# Fitting a minibinder to the helical face of S23 ribosomal protein

A glycine sits within the helical binding site of the target, a bacterial S23 ribosomal protein, leaving a spot with no side chain at all. Alanines, valines and isoleucines make up the site's nonpolar surface, accompanied by charged residues such as arginine and glutamate.

Target sequence: MAEKPMDLEERSAVFAIDVRSFVRKLPRTISNIEDVKQLVRASGSVAANCIEADEALGEKDRVMKFRTCRKEAKESQLWLRLVYTAGNTGIEETQRQLRQEAHELKLIFSSIVKKLE

Starting minibinder, 74 residues: SDANDNPEQIVEKVLDPDYIDFLKDIAHHEKDKKIKKVAQRTGVYAVLIIAGEITPHNIKMARKYLKELMELIN

Predicted complex (target, then binder):
């Protein structure tokens, strides 16, 4: 684990909240309406499962929550790539930052799952 | 009276864009670690409700953390 990752729960929560704020800035195309719904659900699930891993009653339940975090981080990464920004430079920069964060969260959860299996 | 304990009131509140912006500001900038953490948890379950995952669990958790947040900042 890199020494820089602080509270993973905090990082996941901030990610989900920031995704919600980001999607409000997107053009409301038919595809974006559907893709945004998936993106917000996936990113919220990363954070919620991370919170609930902390409250898990057993080690197996905790690992399952982290596996879900990994899956949902990967899905968030996909939806962030697919949403349409209409070429707005500021929105594209935020998209790039969030895509990188989703990727990093996926790698962190992958490492955690491998160590706990 | 009857508005504060109604599950439908929690959903209406978290759908308010100003309320999400309020939670985002606390989640990023609050210096008190306890207030910050509780606001972050509230925001997560609010995000799920906004995404259409309006389940009894998500409502319960959003209500729990919102109540805790309001007690901490008052």
């Amino acid at each position: 684990m890199a020494e820089k990752p602080m509270d993973l729960e905090e990082r996941s929560a901030v990610f989900a909240i920031d995704v919600r704020s980001f999607v409000r800035k997107l053009p409301r195309t038919i595809s974006n309406i559907e893709d945004v719904k998936q993106l917000v659900r996936a990113s919220g699930s990363v954070a919620a499962n991370c919170i609930e891993a902390d409250e898990a009653l057993g080690e197996k339940d905790r690992v399952m929550k982290f596996r879900t975090c990994r899956k949902e981080a990967k899905e968030s990464q996909l939806w962030l790539r697919l949403v349409y920004t209409a070429g707005n430079t500021g929105i594209e920069e935020t998209q790039r930052q969030l895509r990188q964060e989703a990727h990093e969260l996926k790698l962190i959860f992958s490492s955690i799952v491998k160590k706990l299996e | 009276s009857d508005a504060n304990d109604n599950p439908e009131q929690i959903v209406e509140k978290v759908l308010d864009p100003d309320y999400i912006d309020f939670l985002k500001d606390i989640a990023h900038h609050e210096k008190d670690k306890k207030i910050k953490k509780v606001a972050q948890r509230t925001g997560v379950y609010a995000v799920l409700i906004i995404a259409g995952e309006i389940t009894p669990h998500n409502i319960k958790m959003a209500r729990k953390y919102l109540k805790e947040l309001m007690e901490l900042i008052n």

Every structure and every effect on binding described here comes from computation, with no experiment behind it.

In the starting design, binder helix 3 makes most of the contact. Its V44, Y45 and L48 cover the target's G44, A47 and A48 region, while binder helix 2 reaches target I17, D18 and S21. Each candidate makes one swap in the template, the best binder so far, which is initially the starting design. A swap is carried forward only if its candidate ranks higher.

## 1. L48F

What happens when L48F puts an aromatic ring on binder helix 3?

Result: The modelled interface deteriorates sharply. Binder L48 rests against target G44, where the missing side chain lets it approach the backbone closely. With phenylalanine, the binder cannot be placed reliably, so there are no new contacts to interpret. The rigid ring may be too large for this close fit.

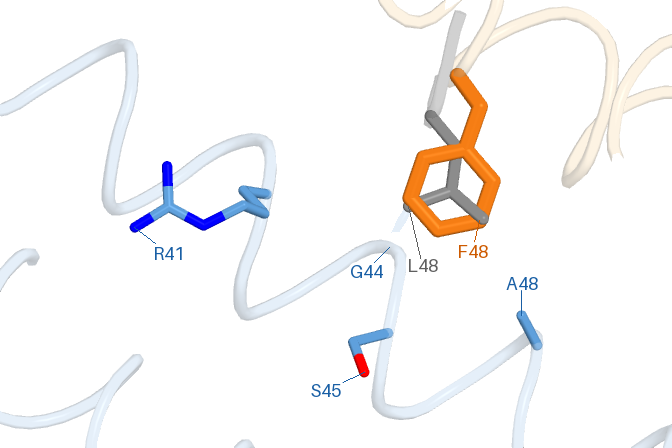
L48F beside target R41, G44, S45 and A48, with the old side chain gray, the new one orange and target residues blue. Dashes in these pictures mark polar contacts in a single prediction; some don't hold up in repeat predictions, and the text doesn't count them.

## 2. A51Y

How does A51Y, a much larger side chain near the end of helix 3, fare?

Result: This candidate ranks far lower. Binder A51 fits against target V40 and R41. Tyrosine keeps V40 but leaves R41 and reaches target R20, V23 and V36, while binder K64 gains a salt bridge to target E55. Despite the wider reach, the ring probably disturbs a close fit that alanine allows.

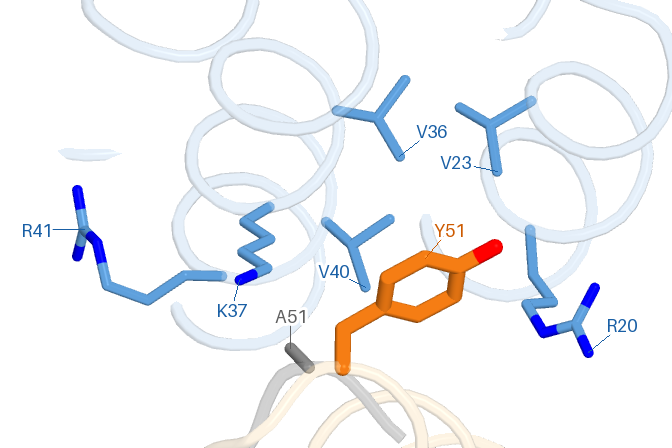
A51Y with target R20, V23, V36, K37, V40 and R41.

## 3. V47I

Does the extra carbon of V47I matter on helix 3?

Result: The swap is predicted to be tolerated, with no clear gain, so the template keeps valine. Binder V47 lies against target R20, and isoleucine extends that contact to A16 and I17. Elsewhere, binder R41 gains packing with target E55, but binder K37 loses its salt bridge to target E9. These changes may offset one another.

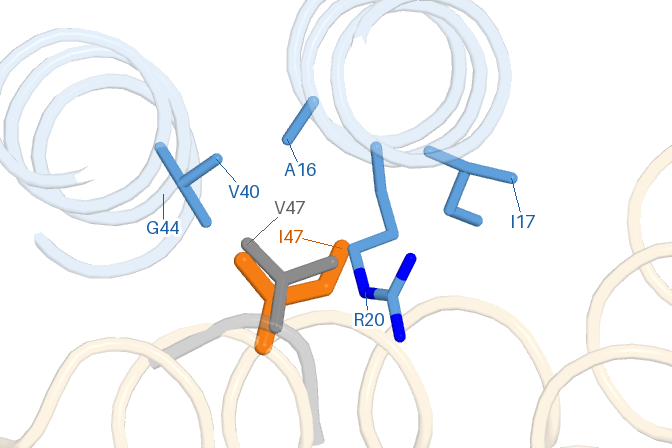
V47I with target A16, I17, R20, V40 and G44.

## 4. V44L

What does V44L do in the middle of helix 3?

Result: It is predicted to diminish binding greatly. Binder V44 nestles among target A13, A47, A48 and I51, whereas the leucine candidate has no dependable bound arrangement. Both side chains are hydrophobic, which suggests a problem of shape: this alanine-rich patch seems to suit compact valine better than a longer chain.

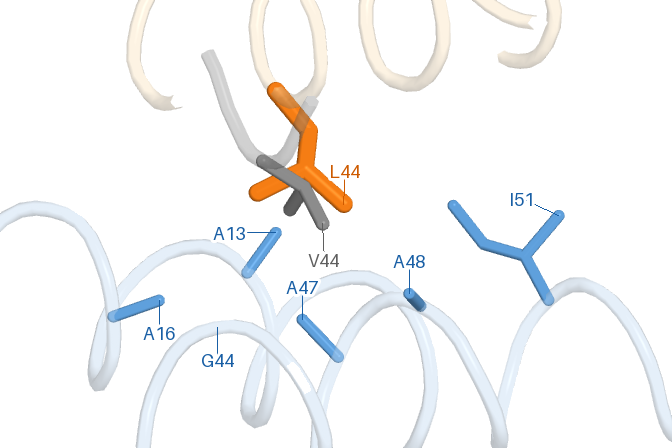
V44L among target A13, A16, G44, A47, A48 and I51.

## 5. V38A

What follows when V38A trims a side chain earlier in helix 3?

Result: The modelled interface improves, and V38A enters the template. Neither valine nor alanine makes lasting contact with the target here, so direct contacts do not explain the gain. Alanine favors helices more than valine does, and might help support the helix that carries most of the interface.

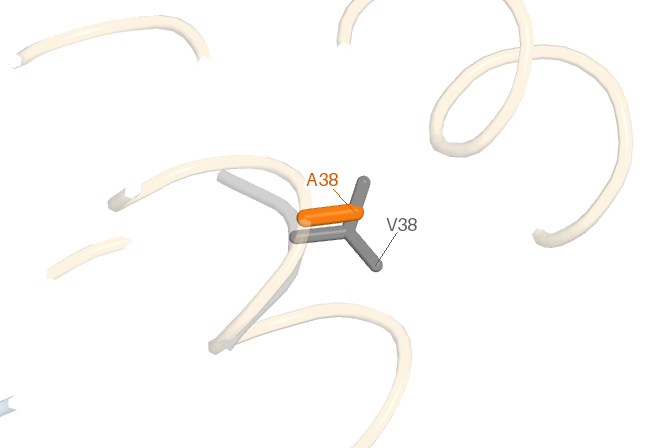
V38A on the binder, with no target residue near enough to show.

## 6. Y45G

How does the template respond to Y45G, which removes a helix 3 side chain?

Result: The swap is predicted to be severely damaging. Binder Y45 covers target A48 and hydrogen-bonds to target E52, a pairing suited to its nonpolar ring and polar hydroxyl. Glycine does neither and may also loosen the helix. A new hydrogen bond from binder Y65 to target E55 does not compensate.

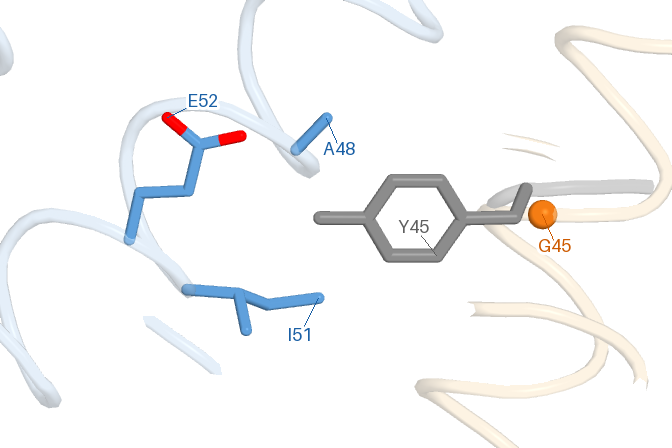
Y45G with target A48, I51 and E52.

## 7. P17E

What is the effect of P17E, which adds a negative charge to helix 2?

Result: The ranking is essentially unchanged, and proline stays. Binder P17 only grazes target R24. Glutamate lies against that arginine and forms salt bridges with it and target R20. The charges are complementary, but exposed ion pairs compete with water, which may be why they bring no clear benefit.

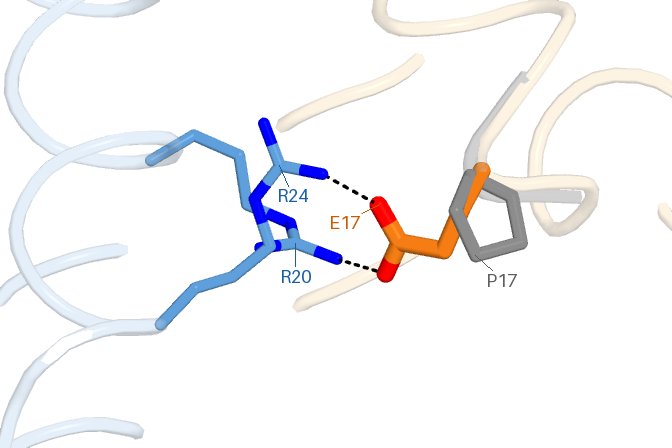
P17E with target R20 and R24.

## 8. V47M

How does a long, flexible side chain, introduced by V47M, affect helix 3?

Result: The modelled interface deteriorates markedly. In the current template, binder V47 touches target R20 and V40. Methionine keeps R20 and trades V40 for A16 and I17. Binder Y45 and Y65 gain contacts, but on helix 2, binder D21, K24 and H28 lose interactions with target R24, S21 and D18, respectively. Since isoleucine reaches the same target residues without penalty, methionine's length may be unsettling the neighboring helix.

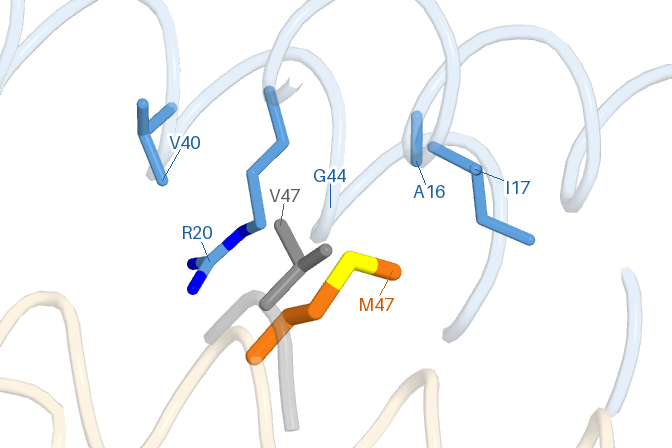
V47M with target A16, I17, R20, V40 and G44.

## 9. V47E

What if V47E makes the same position acidic?

Result: The candidate ranks far below the template. Glutamate stays against target R20 and adds a salt bridge to it, but gives up target V40. Despite gains at binder R41, Y45 and Y65, helix 2 suffers again: binder D21 loses target R24, and binder K24 loses its packing with target I17 and hydrogen bond to S21. Position 47 appears to prefer a branched, nonpolar side chain, even beside an arginine.

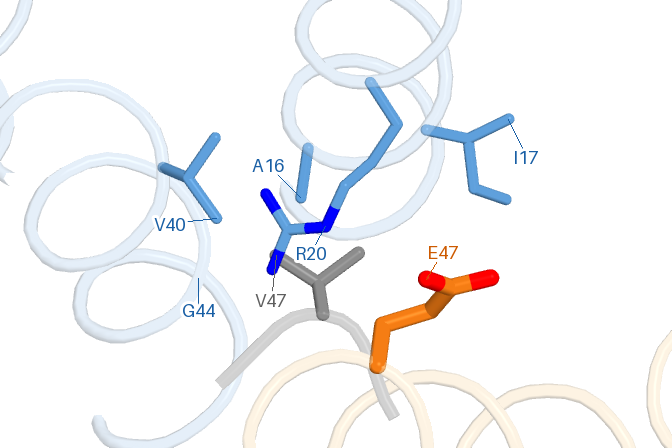
V47E near target A16, I17, R20, V40 and G44.

## 10. H28R

What comes of H28R, which places a longer, positive side chain on helix 2?

Result: Binding is predicted to diminish substantially. The hydrogen bond from binder H28 to target D18 becomes a salt bridge, and binder Y65 gains contact with target I51. However, binder K24 loses packing with target S21 and sits near the like-charged target R24, while binder V47 leaves target V40. Accommodating arginine seems to cost more than its charge pairing returns.

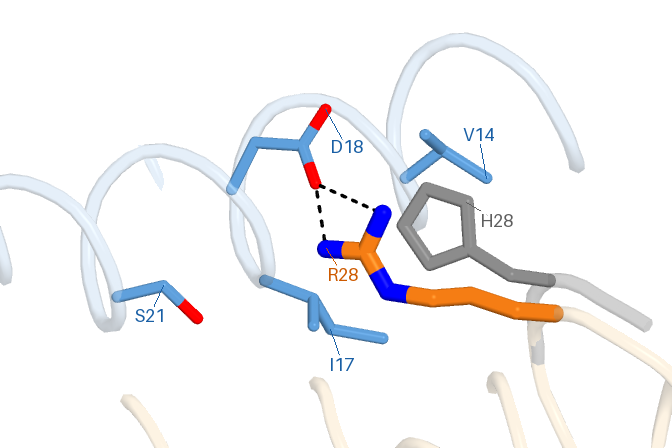
H28R with target V14, I17, D18 and S21.

## 11. Y65R

How does Y65R, exchanging a ring for a charge on helix 4, compare with the template?

Result: It ranks much lower. Binder Y65 brushes target I51 and E55, whereas arginine forms a salt bridge to E55. No other contact changes, so the contacts leave the size of this drop unexplained.

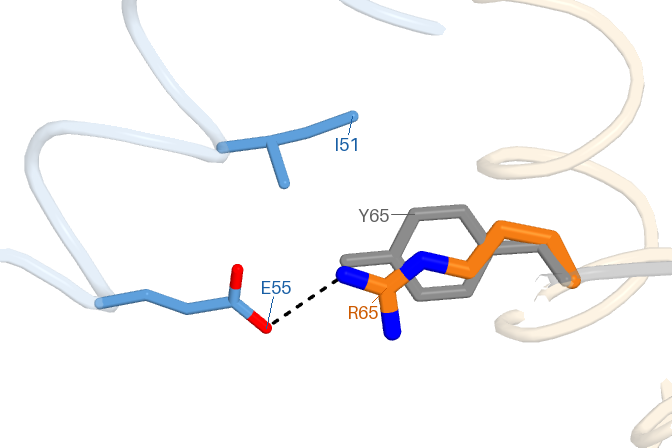
Y65R with target I51 and E55.

## 12. L48T

What does the smaller, more polar side chain of L48T do on helix 3?

Result: This swap is predicted to be damaging. Binder L48 spans target R41 and G44 in this template, but threonine reaches only G44. Binder H28 picks up target V14, while binder K24 loses its hydrogen bond to target S21 and binder V47 loses target V40. Taken with L48F, this suggests that leucine offers useful nonpolar reach without excess bulk.

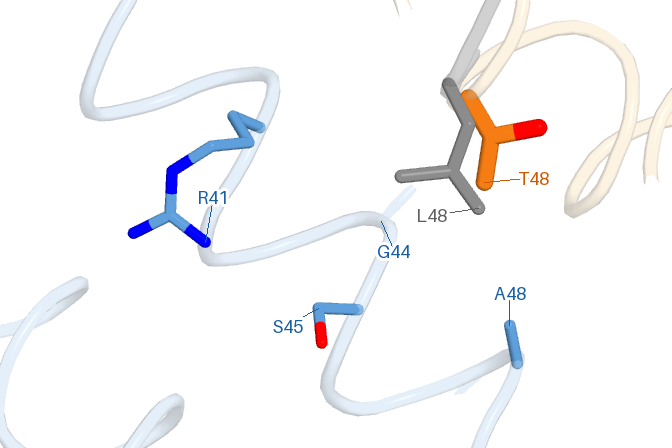
L48T with target R41, G44, S45 and A48.

## 13. D5L

Does D5L, in the loop near the binder's N-terminus, make a difference?

Result: The swap is predicted to be advantageous, and the template becomes D5L/V38A. Neither aspartate nor leucine touches the target consistently. The change removes a negative charge and adds a hydrophobic group, so an effect within the binder is possible, but the contacts offer no explanation.

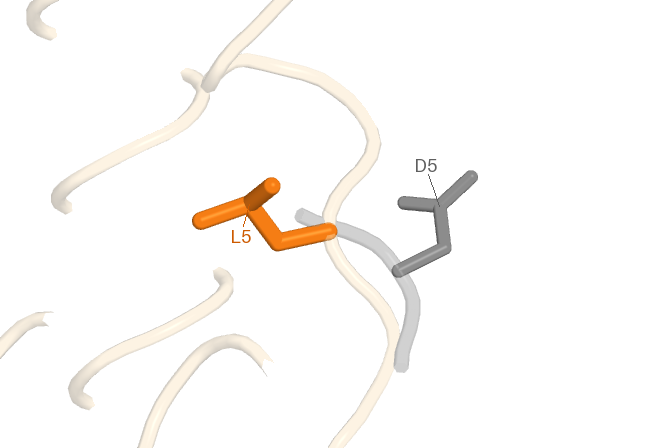
D5L on the binder, with no target residue close enough to draw.

## 14. R41I

What happens when R41I replaces a charge on helix 3 with a branched hydrocarbon?

Result: The modelled interface deteriorates. Binder R41 lies along target I51 and forms salt bridges with target E9 and E55. Isoleucine preserves the I51 contact but cannot pair with the glutamates, and binder L48 also loses touch with the target's own R41. Nonpolar packing alone appears to be an incomplete substitute.

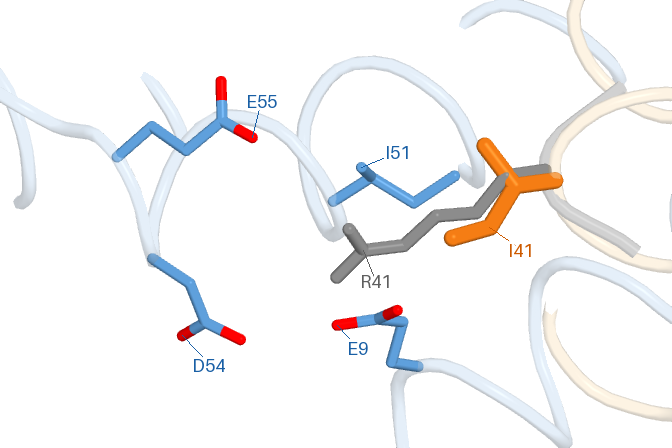
R41I with target E9, I51, D54 and E55.

## 15. R41L

How does R41L, with its different branching, fare at that position?

Result: A large loss of binding is predicted. The leucine candidate yields no trustworthy placement on the target, so it is unclear whether even the packing against target I51 survives. Like isoleucine, leucine lacks the charge to engage target E9 and E55, a plausible shared cause, though this does not explain why it fares worse.

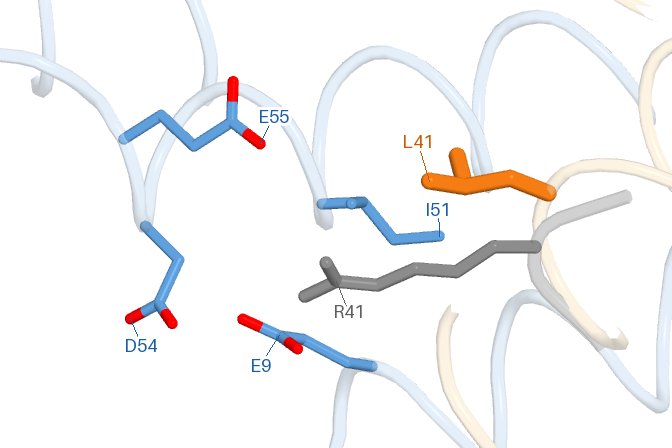
R41L near target E9, I51, D54 and E55.

## 16. V44M

What does V44M, an unbranched side chain at the center of helix 3, bring?

Result: The candidate falls far lower in rank. Methionine retains target A13 and A47 but loses A48 and I51, and the binder shifts on the target. New contacts appear, including a salt bridge from binder E53 to target R20, while binder D21 and K24 lose interactions with target R24, I17 and S21. As with leucine, a side chain longer than valine seems hard to seat here.

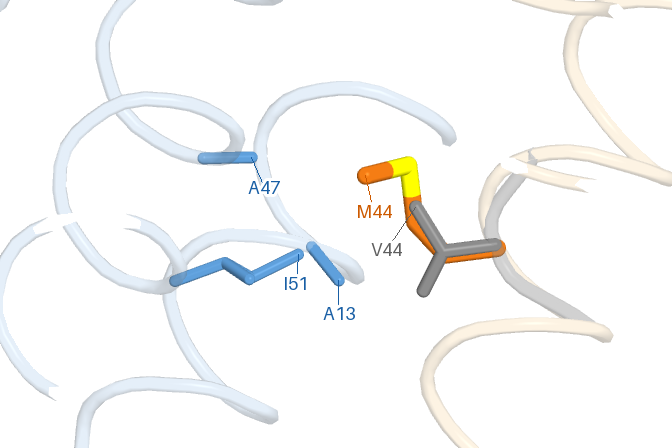
V44M with target A13, A47 and I51, the old binder overlaid on the new pose.

## 17. M61I

Does the change of hydrophobic shape in M61I matter on helix 4?

Result: The modelled interface holds about level, and the swap is not kept. Neither side chain has a persistent target contact. Binder L48 loses its packing against target R41, with little apparent consequence in this candidate.

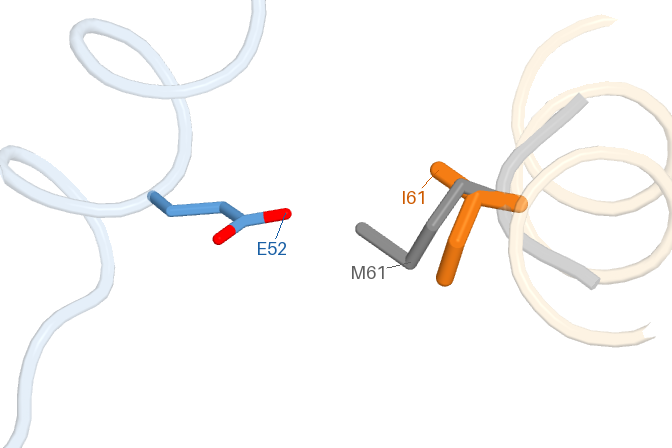
M61I with target E52.

## 18. I20F

What happens when I20F puts an aromatic ring on helix 2?

Result: The swap is predicted to boost binding and joins the template. Binder I20 has no regular contact with the target, whereas phenylalanine settles against target I17 and R20. The broad ring probably covers nonpolar surface that isoleucine cannot reach, and aromatic rings also pack well along arginine side chains.

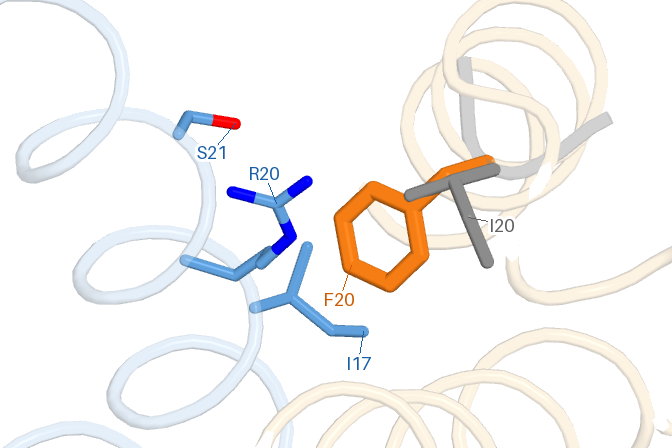
I20F with target I17, R20 and S21.

## The resulting design

The best design is D5L/I20F/V38A. It ranks far higher than the start, and its interface is predicted with confidence.

Final sequence: SDANLNPEQIVEKVLDPDYFDFLKDIAHHEKDKKIKKAAQRTGVYAVLIIAGEITPHNIKMARKYLKELMELIN

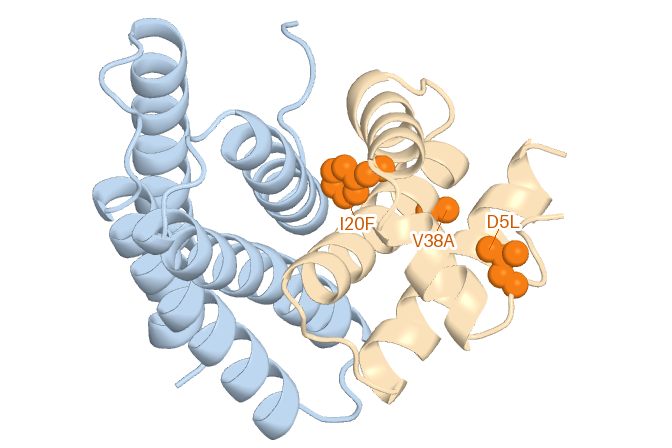
The whole final complex, with the target pale blue, the binder pale orange and the side chains of D5L/I20F/V38A as orange spheres.

## What does this target want from a binder?

The predictions favor a helix with closely sized nonpolar side chains over the target's glycine and alanines. On the binder, that means compact valine at 44 for target A13, A47, A48 and I51, leucine at 48 over target G44, valine or isoleucine at 47 beside target R20, and small alanine at 51 against target V40 and R41.

Around this core, they favor residues that combine packing with polar pairing. Binder R41 lies on target I51 while engaging E9 and E55, and binder Y45 covers target A48 while bonding to E52. On helix 2, an aromatic F20 meets target I17 and R20, and binder D21, K24 and H28 pair with target R24, S21 and D18. Binder L5 and A38 are also preferred, for reasons the contacts do not reveal.

The predictions argue against longer side chains at binder position 44, rings at 48 or 51, threonine at 48, methionine or glutamate at 47, and removing the charge at 41 or the side chain at 45. They also give little reason to pursue a salt bridge for its own sake: one added at binder position 17 changes little, and those at 28, 47 and 65 come with much poorer modelled interfaces.